# Binding a mixed polar and apolar surface of the ferric uptake regulation protein

The site on the bacterial ferric uptake regulation protein posed a problem of mixed chemistry. Acidic side chains and exposed backbone lay beside aromatic and aliphatic groups, so a binder had to cover apolar surface without leaving polar groups unpaired.

The target sequence was: MEQYSVEELRDMLKDKGIQPSFHRIHILKYLLENKSHPTVDEIFQKLSGEIPTLSKTTVYNTLNLFAEKGLVEVLTIDEREARFDVIVKPHAHFKCLKCGAIYDFWEVDVKIKDKEFEKFTTKSMHLYVKGYCPNCQ

The starting minibinder, of 68 residues, was: SIRRVTLEEQREAVAYANKKNPESSDYRNSILAKVEENAEIIVEILLDNKGLFIIRLSDGRTLLLPAQ

This is the structural model for those sequences.
């Protein structure tokens, strides 16, 4: 589990054109240190214990800004609630169909070999994989 | 479950949420206005089980709008 300095968090925000703020830094820190792919409710419940004045609206505002600026990916792999993941680099998400755990796989190189694909302009690519994790075999 | 909805369904949900919780209406309206400005590039609008709209745009942006 990586620990991020305030300076690193601030720089990540600035690199995406996001002006750093107290709530923005804390939400980003939580997302990076907790690779649990949290929902809005999970983010709010955890951080409201540390920041009593935090509102759910502030969490929504922050996540909307992060998503719009491309810092955060909105995952629909859960199929019930939106989940959030910081875009560090392209990777795959695996969901276990038995226990529901979501795993990250960072060594991904996807190539679409159909030559007709070269005529398309790709703006985003998401790799969701579903199956059974080693604990649920 | 997360389901695909229309822009009109989103408009109606925002109008209802504004009536029910008027304190948040400026925020909802500001996001909806941005969705409307980008209506021609909307790829899809999804609604999750907690009333969060996820709006994907063809330029790669994603917008979020809570309807609660």
């Amino acid at each position: 589990m990586e620990q991020y300095s305030v300076e690193e968090l601030r720089d990540m925000l600035k690199d995406k054109g996001i002006q750093p703020s107290f709530h923005r830094i804390h939400i980003l820190k939580y997302l990076l240190e907790n690779k649990s792919h949290p929902t809005v409710d999970e983010i709010f419940q955890k951080l409201s214990g540390e920041i009593p004045t935090l509102s759910k609206t502030t969490v929504y505002n922050t996540l909307n800004l992060f998503a719009e600026k491309g810092l955060v990916e909105v995952l629909t792999i859960d199929e019930r609630e939106a989940r959030f993941d910081v875009i560090v680099k392209p990777h795959a998400h695996f969901k276990c169909l038995k226990c529901g755990a979501i795993y990250d796989f960072w060594e991904v190189d996807v190539k679409i070999k159909d030559k007709e694909f070269e005529k398309f302009t790709t703006k985003s690519m998401h790799l969701y994989v579903k199956g059974y994790c080693p604990n649920c075999q | 479950s997360i389901r695909r909805v229309t822009l009109e369904e989103q408009r109606e949900a925002v109008a209802y949420a504004n009536k029910k919780n008027p304190e948040s209406s400026d925020y909802r309206n500001s996001i909806l206005a941005k969705v409307e400005e980008n209506a021609e590039i909307i790829v899809e609008i999804l609604l999750d089980n907690k009333g969060l709209f996820i709006i994907r745009l063809s330029d790669g942006r994603t917008l979020l709008l809570p309807a609660q």

All structures and effects on binding were computed rather than measured. A script chose the swaps, and each candidate was compared with the baseline, the best design up to that point. Below, residues belong to the binder unless assigned to the target.

## The second strand and the loops

The first candidate, with lysine in place of Leu52 and glycine in place of Arg56, was predicted to grip the target far less tightly. From the second strand, Leu52 had rested against target Tyr60, and Arg56 had hydrogen-bonded to the backbone of target Val74. No reliable pose emerged, but burying a charge or loosening the strand could each have been costly.

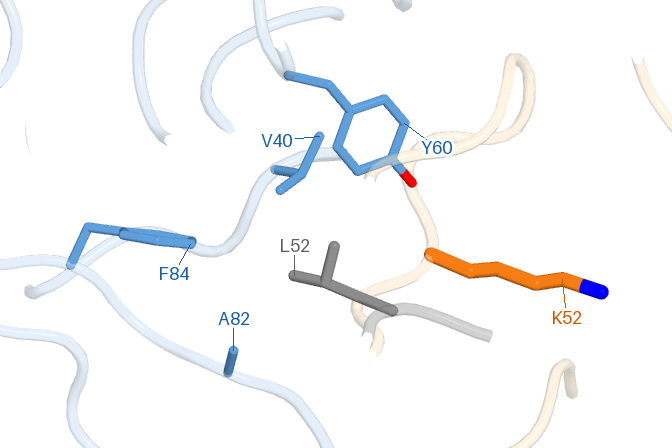
Lysine (orange) in place of Leu52 (gray), overlaid on the earlier pose near target Val40, Tyr60, Ala82 and Phe84 (blue). In every panel, a dashed line is a polar contact in that particular model; a bond that most other predictions lack is treated as absent in the text.

With tyrosine in place of Lys50 and valine in place of Ser58, both in loops, affinity was estimated to be far below the baseline's. Tyr50 gained a hydrogen bond to target Arg80 but gave up the salt bridge to target Asp41, probably a poor trade. Position 58 still only grazed target Lys123.

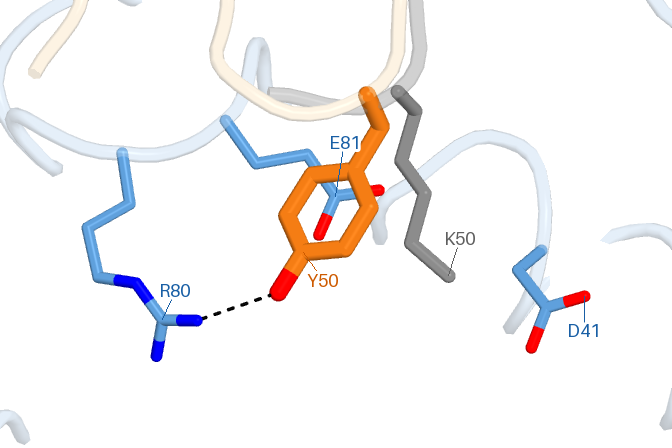
Tyrosine in place of Lys50, with target Asp41, Arg80 and Glu81.

Had the binder taken on phenylalanine in place of Ile2 and leucine in place of Asn49, the expected result would have been a large loss of binding. The original residues had paired their backbones with those of target Glu79 and Arg80, respectively. The candidate could not be placed with confidence, so crowding of this target loop remained a conjecture.

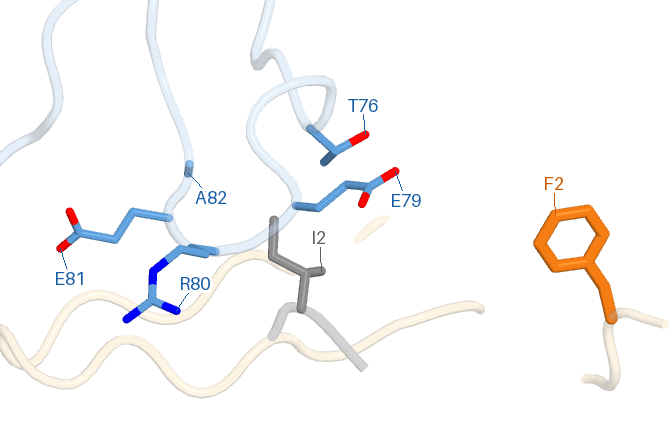
Phenylalanine in place of Ile2, overlaid on the earlier pose beside target Thr76 and Glu79 to Ala82.

## The rim of the interface

With valine in place of Ile31 and isoleucine in place of Leu65, the predicted strength of binding grew. Position 31, in the second helix, brushed target Asn64 before and after, while position 65, in the third strand, had no lasting target contact. These contacts did not explain the gain. Both swaps were carried forward as the new baseline.

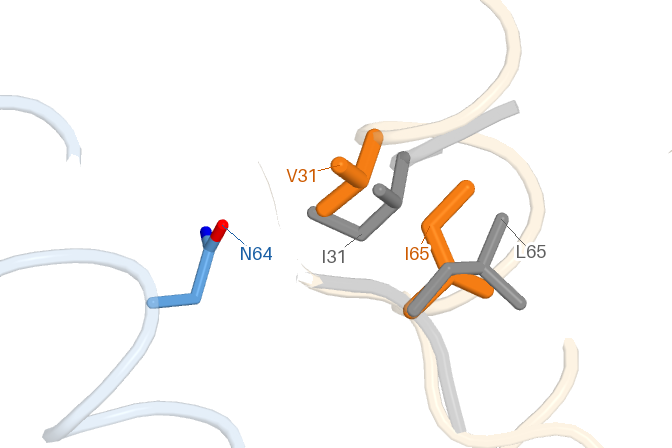
Valine in place of Ile31 and isoleucine in place of Leu65, with target Asn64.

The candidate with alanine in place of both Ser1 and Val31 was predicted to perform worse than the baseline. Faint contacts with target Arg80 and Asn64 disappeared, as did the packing of Lys34 against target Glu68 and of Thr62 against target Ala67. The smaller side chains may have let the interface slacken.

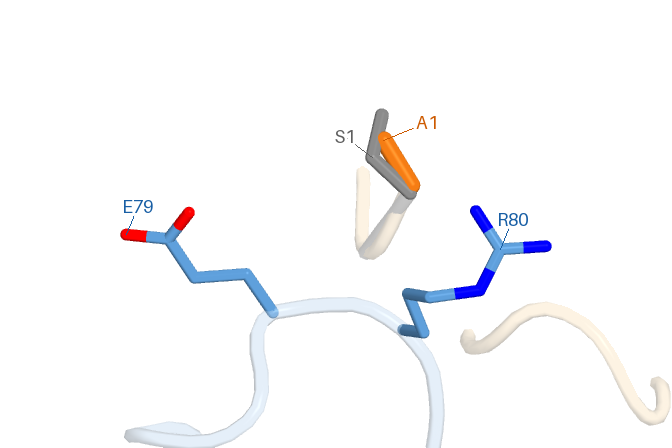
Alanine in place of Ser1, near target Glu79 and Arg80.

## Around target Asp41, Tyr60 and Val74

The form with serine in place of Lys50 and leucine in place of Pro66 was modelled as gripping far less tightly. Leu66 kept the contact with target Tyr60 and added a backbone hydrogen bond to it. Serine, however, was short and neutral, and the loss of the bridge to target Asp41 again seemed the likely cost.

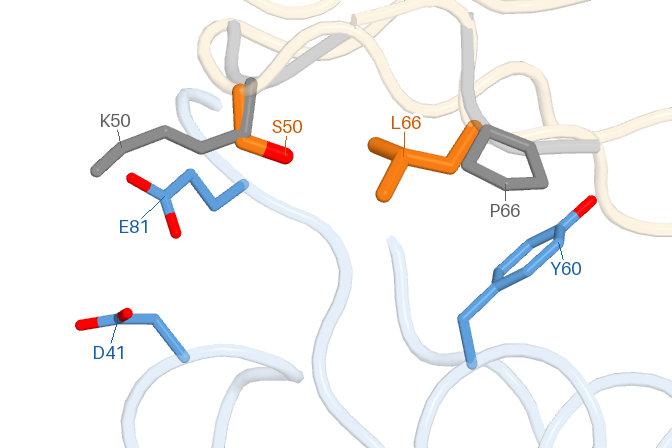
Serine in place of Lys50 and leucine in place of Pro66, with target Asp41, Tyr60 and Glu81.

For leucine in place of Asp48 and valine in place of Leu52, estimated affinity fell far below the baseline's. Asp48, in the first strand, had hydrogen-bonded to the backbone of target Ala82, which a leucine side chain could not do. Valine may also have fallen short of target Tyr60, although no trustworthy pose was available to show it.

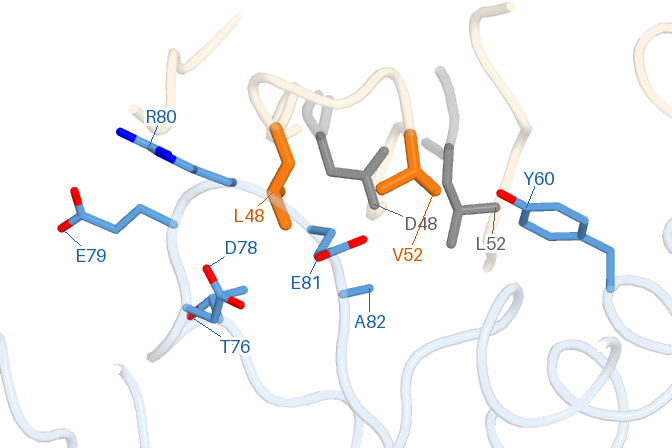
Leucine in place of Asp48 and valine in place of Leu52, with target Tyr60, Glu81 and Ala82.

Adopting leucine in place of Ile2 and isoleucine in place of Arg56 would, by prediction, have weakened binding greatly. Leu2 preserved the contacts with the target loop. Ile56 lost the hydrogen bond to target Val74, and Thr62 no longer touched that valine, suggesting that arginine's long, polar side chain had secured this region.

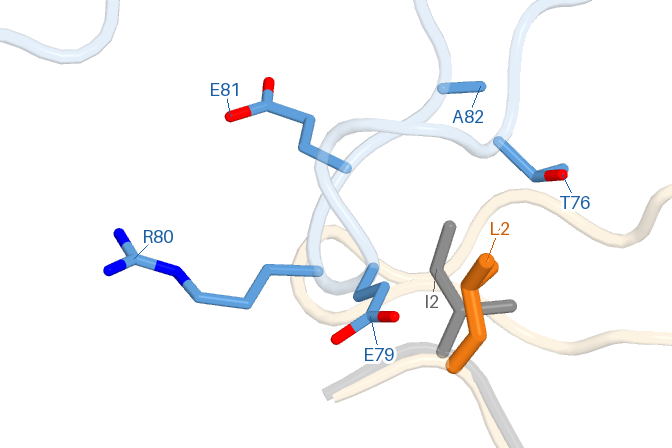
Leucine in place of Ile2, against target Thr76, Glu79 and Arg80.

With leucine in place of Arg56 and isoleucine in place of Thr62, computed binding strength shrank sharply. Ile62 retained its backbone pairing with target Glu68, but neither new residue engaged target Val74. This again pointed to a need for a hydrogen-bond donor at position 56, without isolating it.

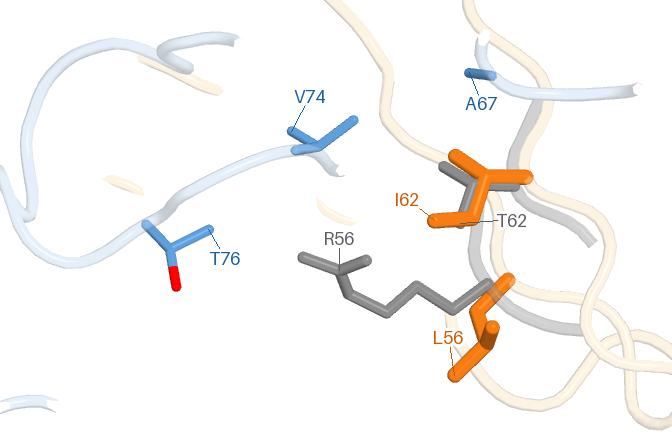
Isoleucine in place of Thr62 and leucine in place of Arg56, with target Ala67, Val74 and Thr76.

The candidate carrying leucine in place of Ile2 and arginine in place of Lys50 performed worse than the baseline in the predictions. Arginine kept the salt bridge to target Asp41 but brought its charge close to target Lys56, where repulsion was plausible. Leu2 also lost its packing against target Arg80.

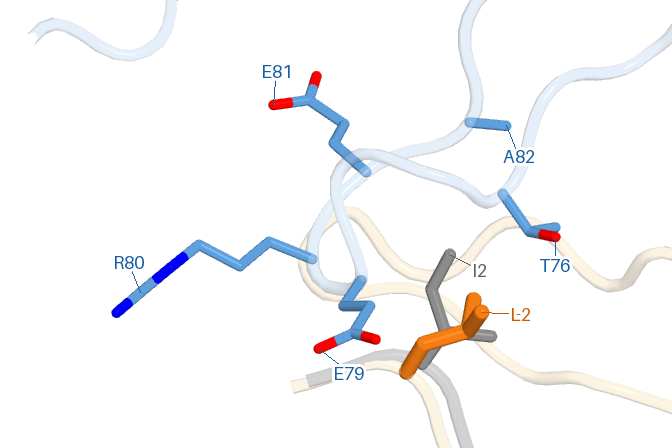
Leucine in place of Ile2, beside target Thr76 and Glu79 to Ala82.

## The target helix and the binder's amino terminus

With glutamine in place of both Lys34 and Ser58, the binder was expected to grip less tightly. Lys34, in the second helix, had lain against target Glu68 and formed a salt bridge with it. Glutamine offered only a hydrogen bond, presumably a weaker link, while position 58 stayed marginal.

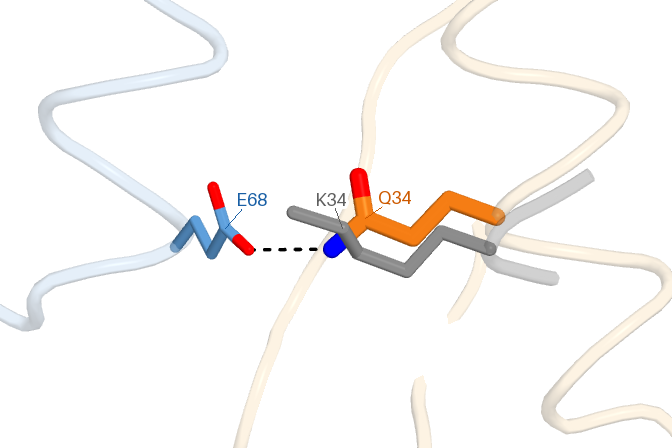
Glutamine in place of Lys34, with target Glu68.

Affinity with lysine in place of Ser1 and phenylalanine in place of Leu64 was estimated to be far lower than the baseline's. Lys1 gained a salt bridge to target Glu79, and Phe64 added target Ala67 and Val74 to its neighbours. Yet Arg56 lost its hydrogen bond, and Lys34 and Thr62 lost packing contacts. The larger ring may have wedged the surfaces apart.

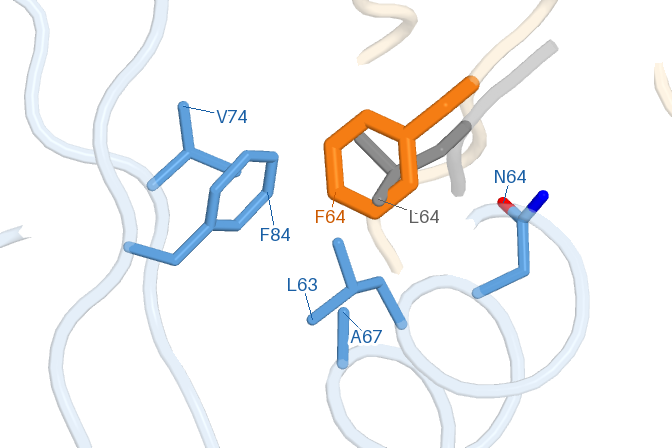
Phenylalanine in place of Leu64, among target Leu63, Asn64, Ala67, Val74 and Phe84.

Had the binder accepted leucine in place of Arg61 and asparagine in place of Leu64, the predicted result would have been a severe loss of binding. In the third strand, Arg61 had leaned on target Glu68, and Leu64 had nestled against target Leu63 and Phe84. The pose was uncertain, but an amide probably suited that apolar patch poorly.

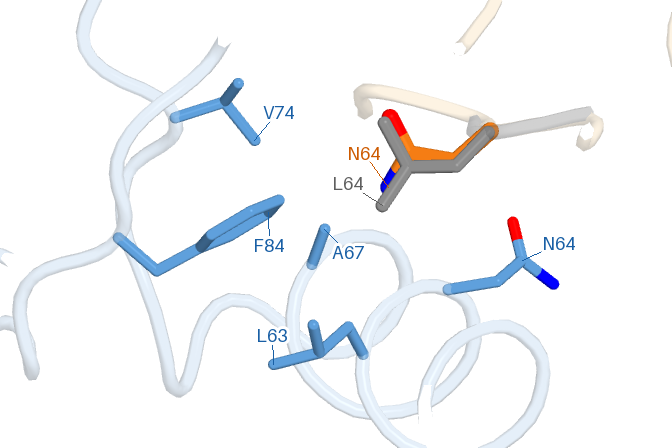
Asparagine in place of Leu64, overlaid on the earlier pose near target Leu63, Val74 and Phe84.

With leucine in place of both Tyr27 and Ile54, the modelled strength of binding shrank. Leu27, in the second helix, reached target Tyr60 as well as Asn61, and Leu54 still met target Val74 and Ala82. Apart from Thr62 parting from target Ala67, the contacts offered little explanation.

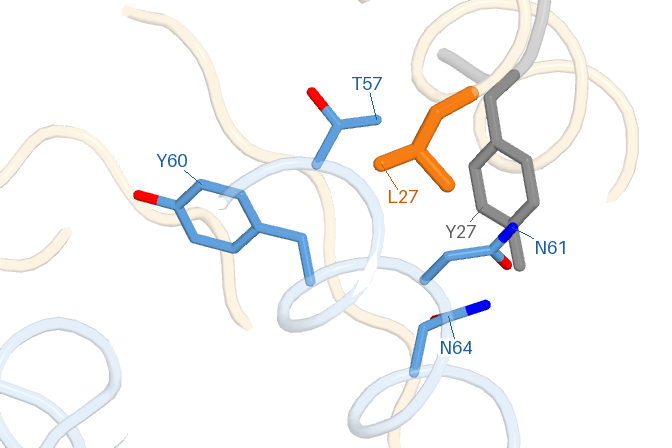
Leucine in place of Tyr27, with target Thr57, Tyr60, Asn61 and Asn64.

The form with threonine in place of Ile2 and arginine in place of Lys34 was computed to perform far worse than the baseline. Thr2 added hydrogen bonds to the target loop's backbone but stopped packing against target Thr76 and Arg80. Arg34 likewise kept the salt bridge to target Glu68 without the packing. Polar links apparently could not replace a close fit.

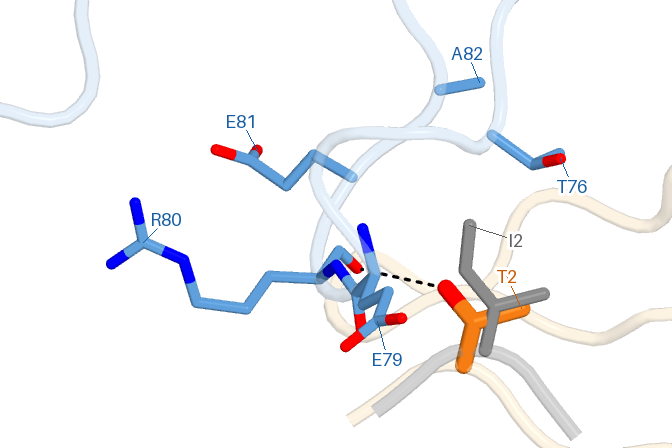
Threonine in place of Ile2, with target Thr76, Glu79 and Arg80.

Given lysine in place of Arg61 and aspartate in place of Thr62, the binder was predicted to hold the target far less tightly. Both original residues had contacted target Glu68, which a new carboxylate might have repelled. No dependable pose was obtained to check this.

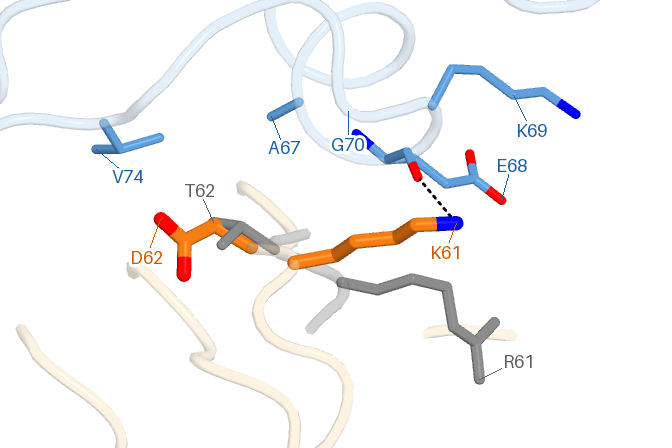
Aspartate in place of Thr62 and lysine in place of Arg61, near target Ala67, Glu68 and Val74.

With phenylalanine in place of Tyr27 and lysine in place of Ala39, affinity was estimated to be higher than the baseline's. Tyrosine had packed against target Asn61 alone, whereas phenylalanine spanned target Tyr60, Asn61 and Asn64. Loop position 39 made no stable target contact in either form, so a better-seated ring was the likelier cause, though the swaps were not tested apart. Both were kept.

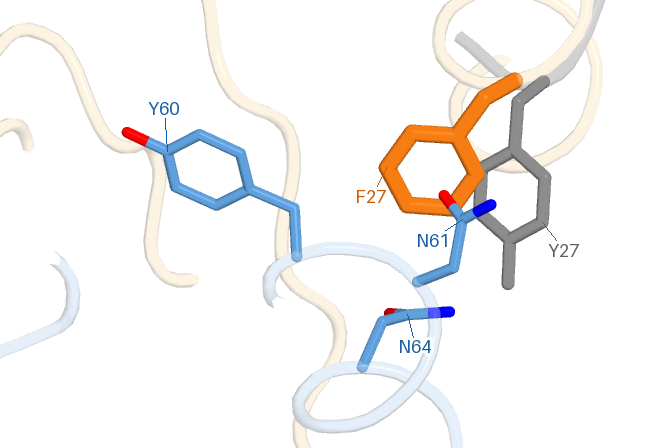
Phenylalanine in place of Tyr27, with target Tyr60, Asn61 and Asn64.

## The interface as a whole

This last candidate was the best overall and was predicted to bind far better than the starting design. It carried Phe27, Val31, Lys39 and Ile65.

Its sequence was: SIRRVTLEEQREAVAYANKKNPESSDFRNSVLAKVEENKEIIVEILLDNKGLFIIRLSDGRTLLIPAQ

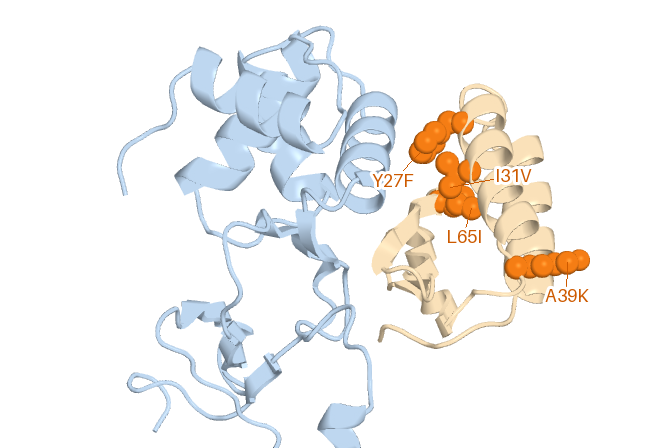
The final complex, with the target pale blue, the binder pale orange and side chains that differ from the start as orange spheres.

Because swaps came in pairs, preferences at single positions remained inferences. The predictions favored closely fitted apolar side chains: phenylalanine at 27 against the target helix, isoleucine at 2 on the target loop, leucine at 52 beside target Tyr60, isoleucine at 54 over target Val74, and leucine at 64 against target Phe84.

Around these, they favored lysines at 50 and 34 for target Asp41 and Glu68, and Asp48 and Arg56 for the target's exposed backbone, with positions 2, 49 and 62 pairing backbone to backbone. They disfavored stripping out these polar anchors, putting an aromatic ring or an amide at 64, or placing an acid near target Glu68. The predicted gains came with modest changes that left the anchoring residues in place.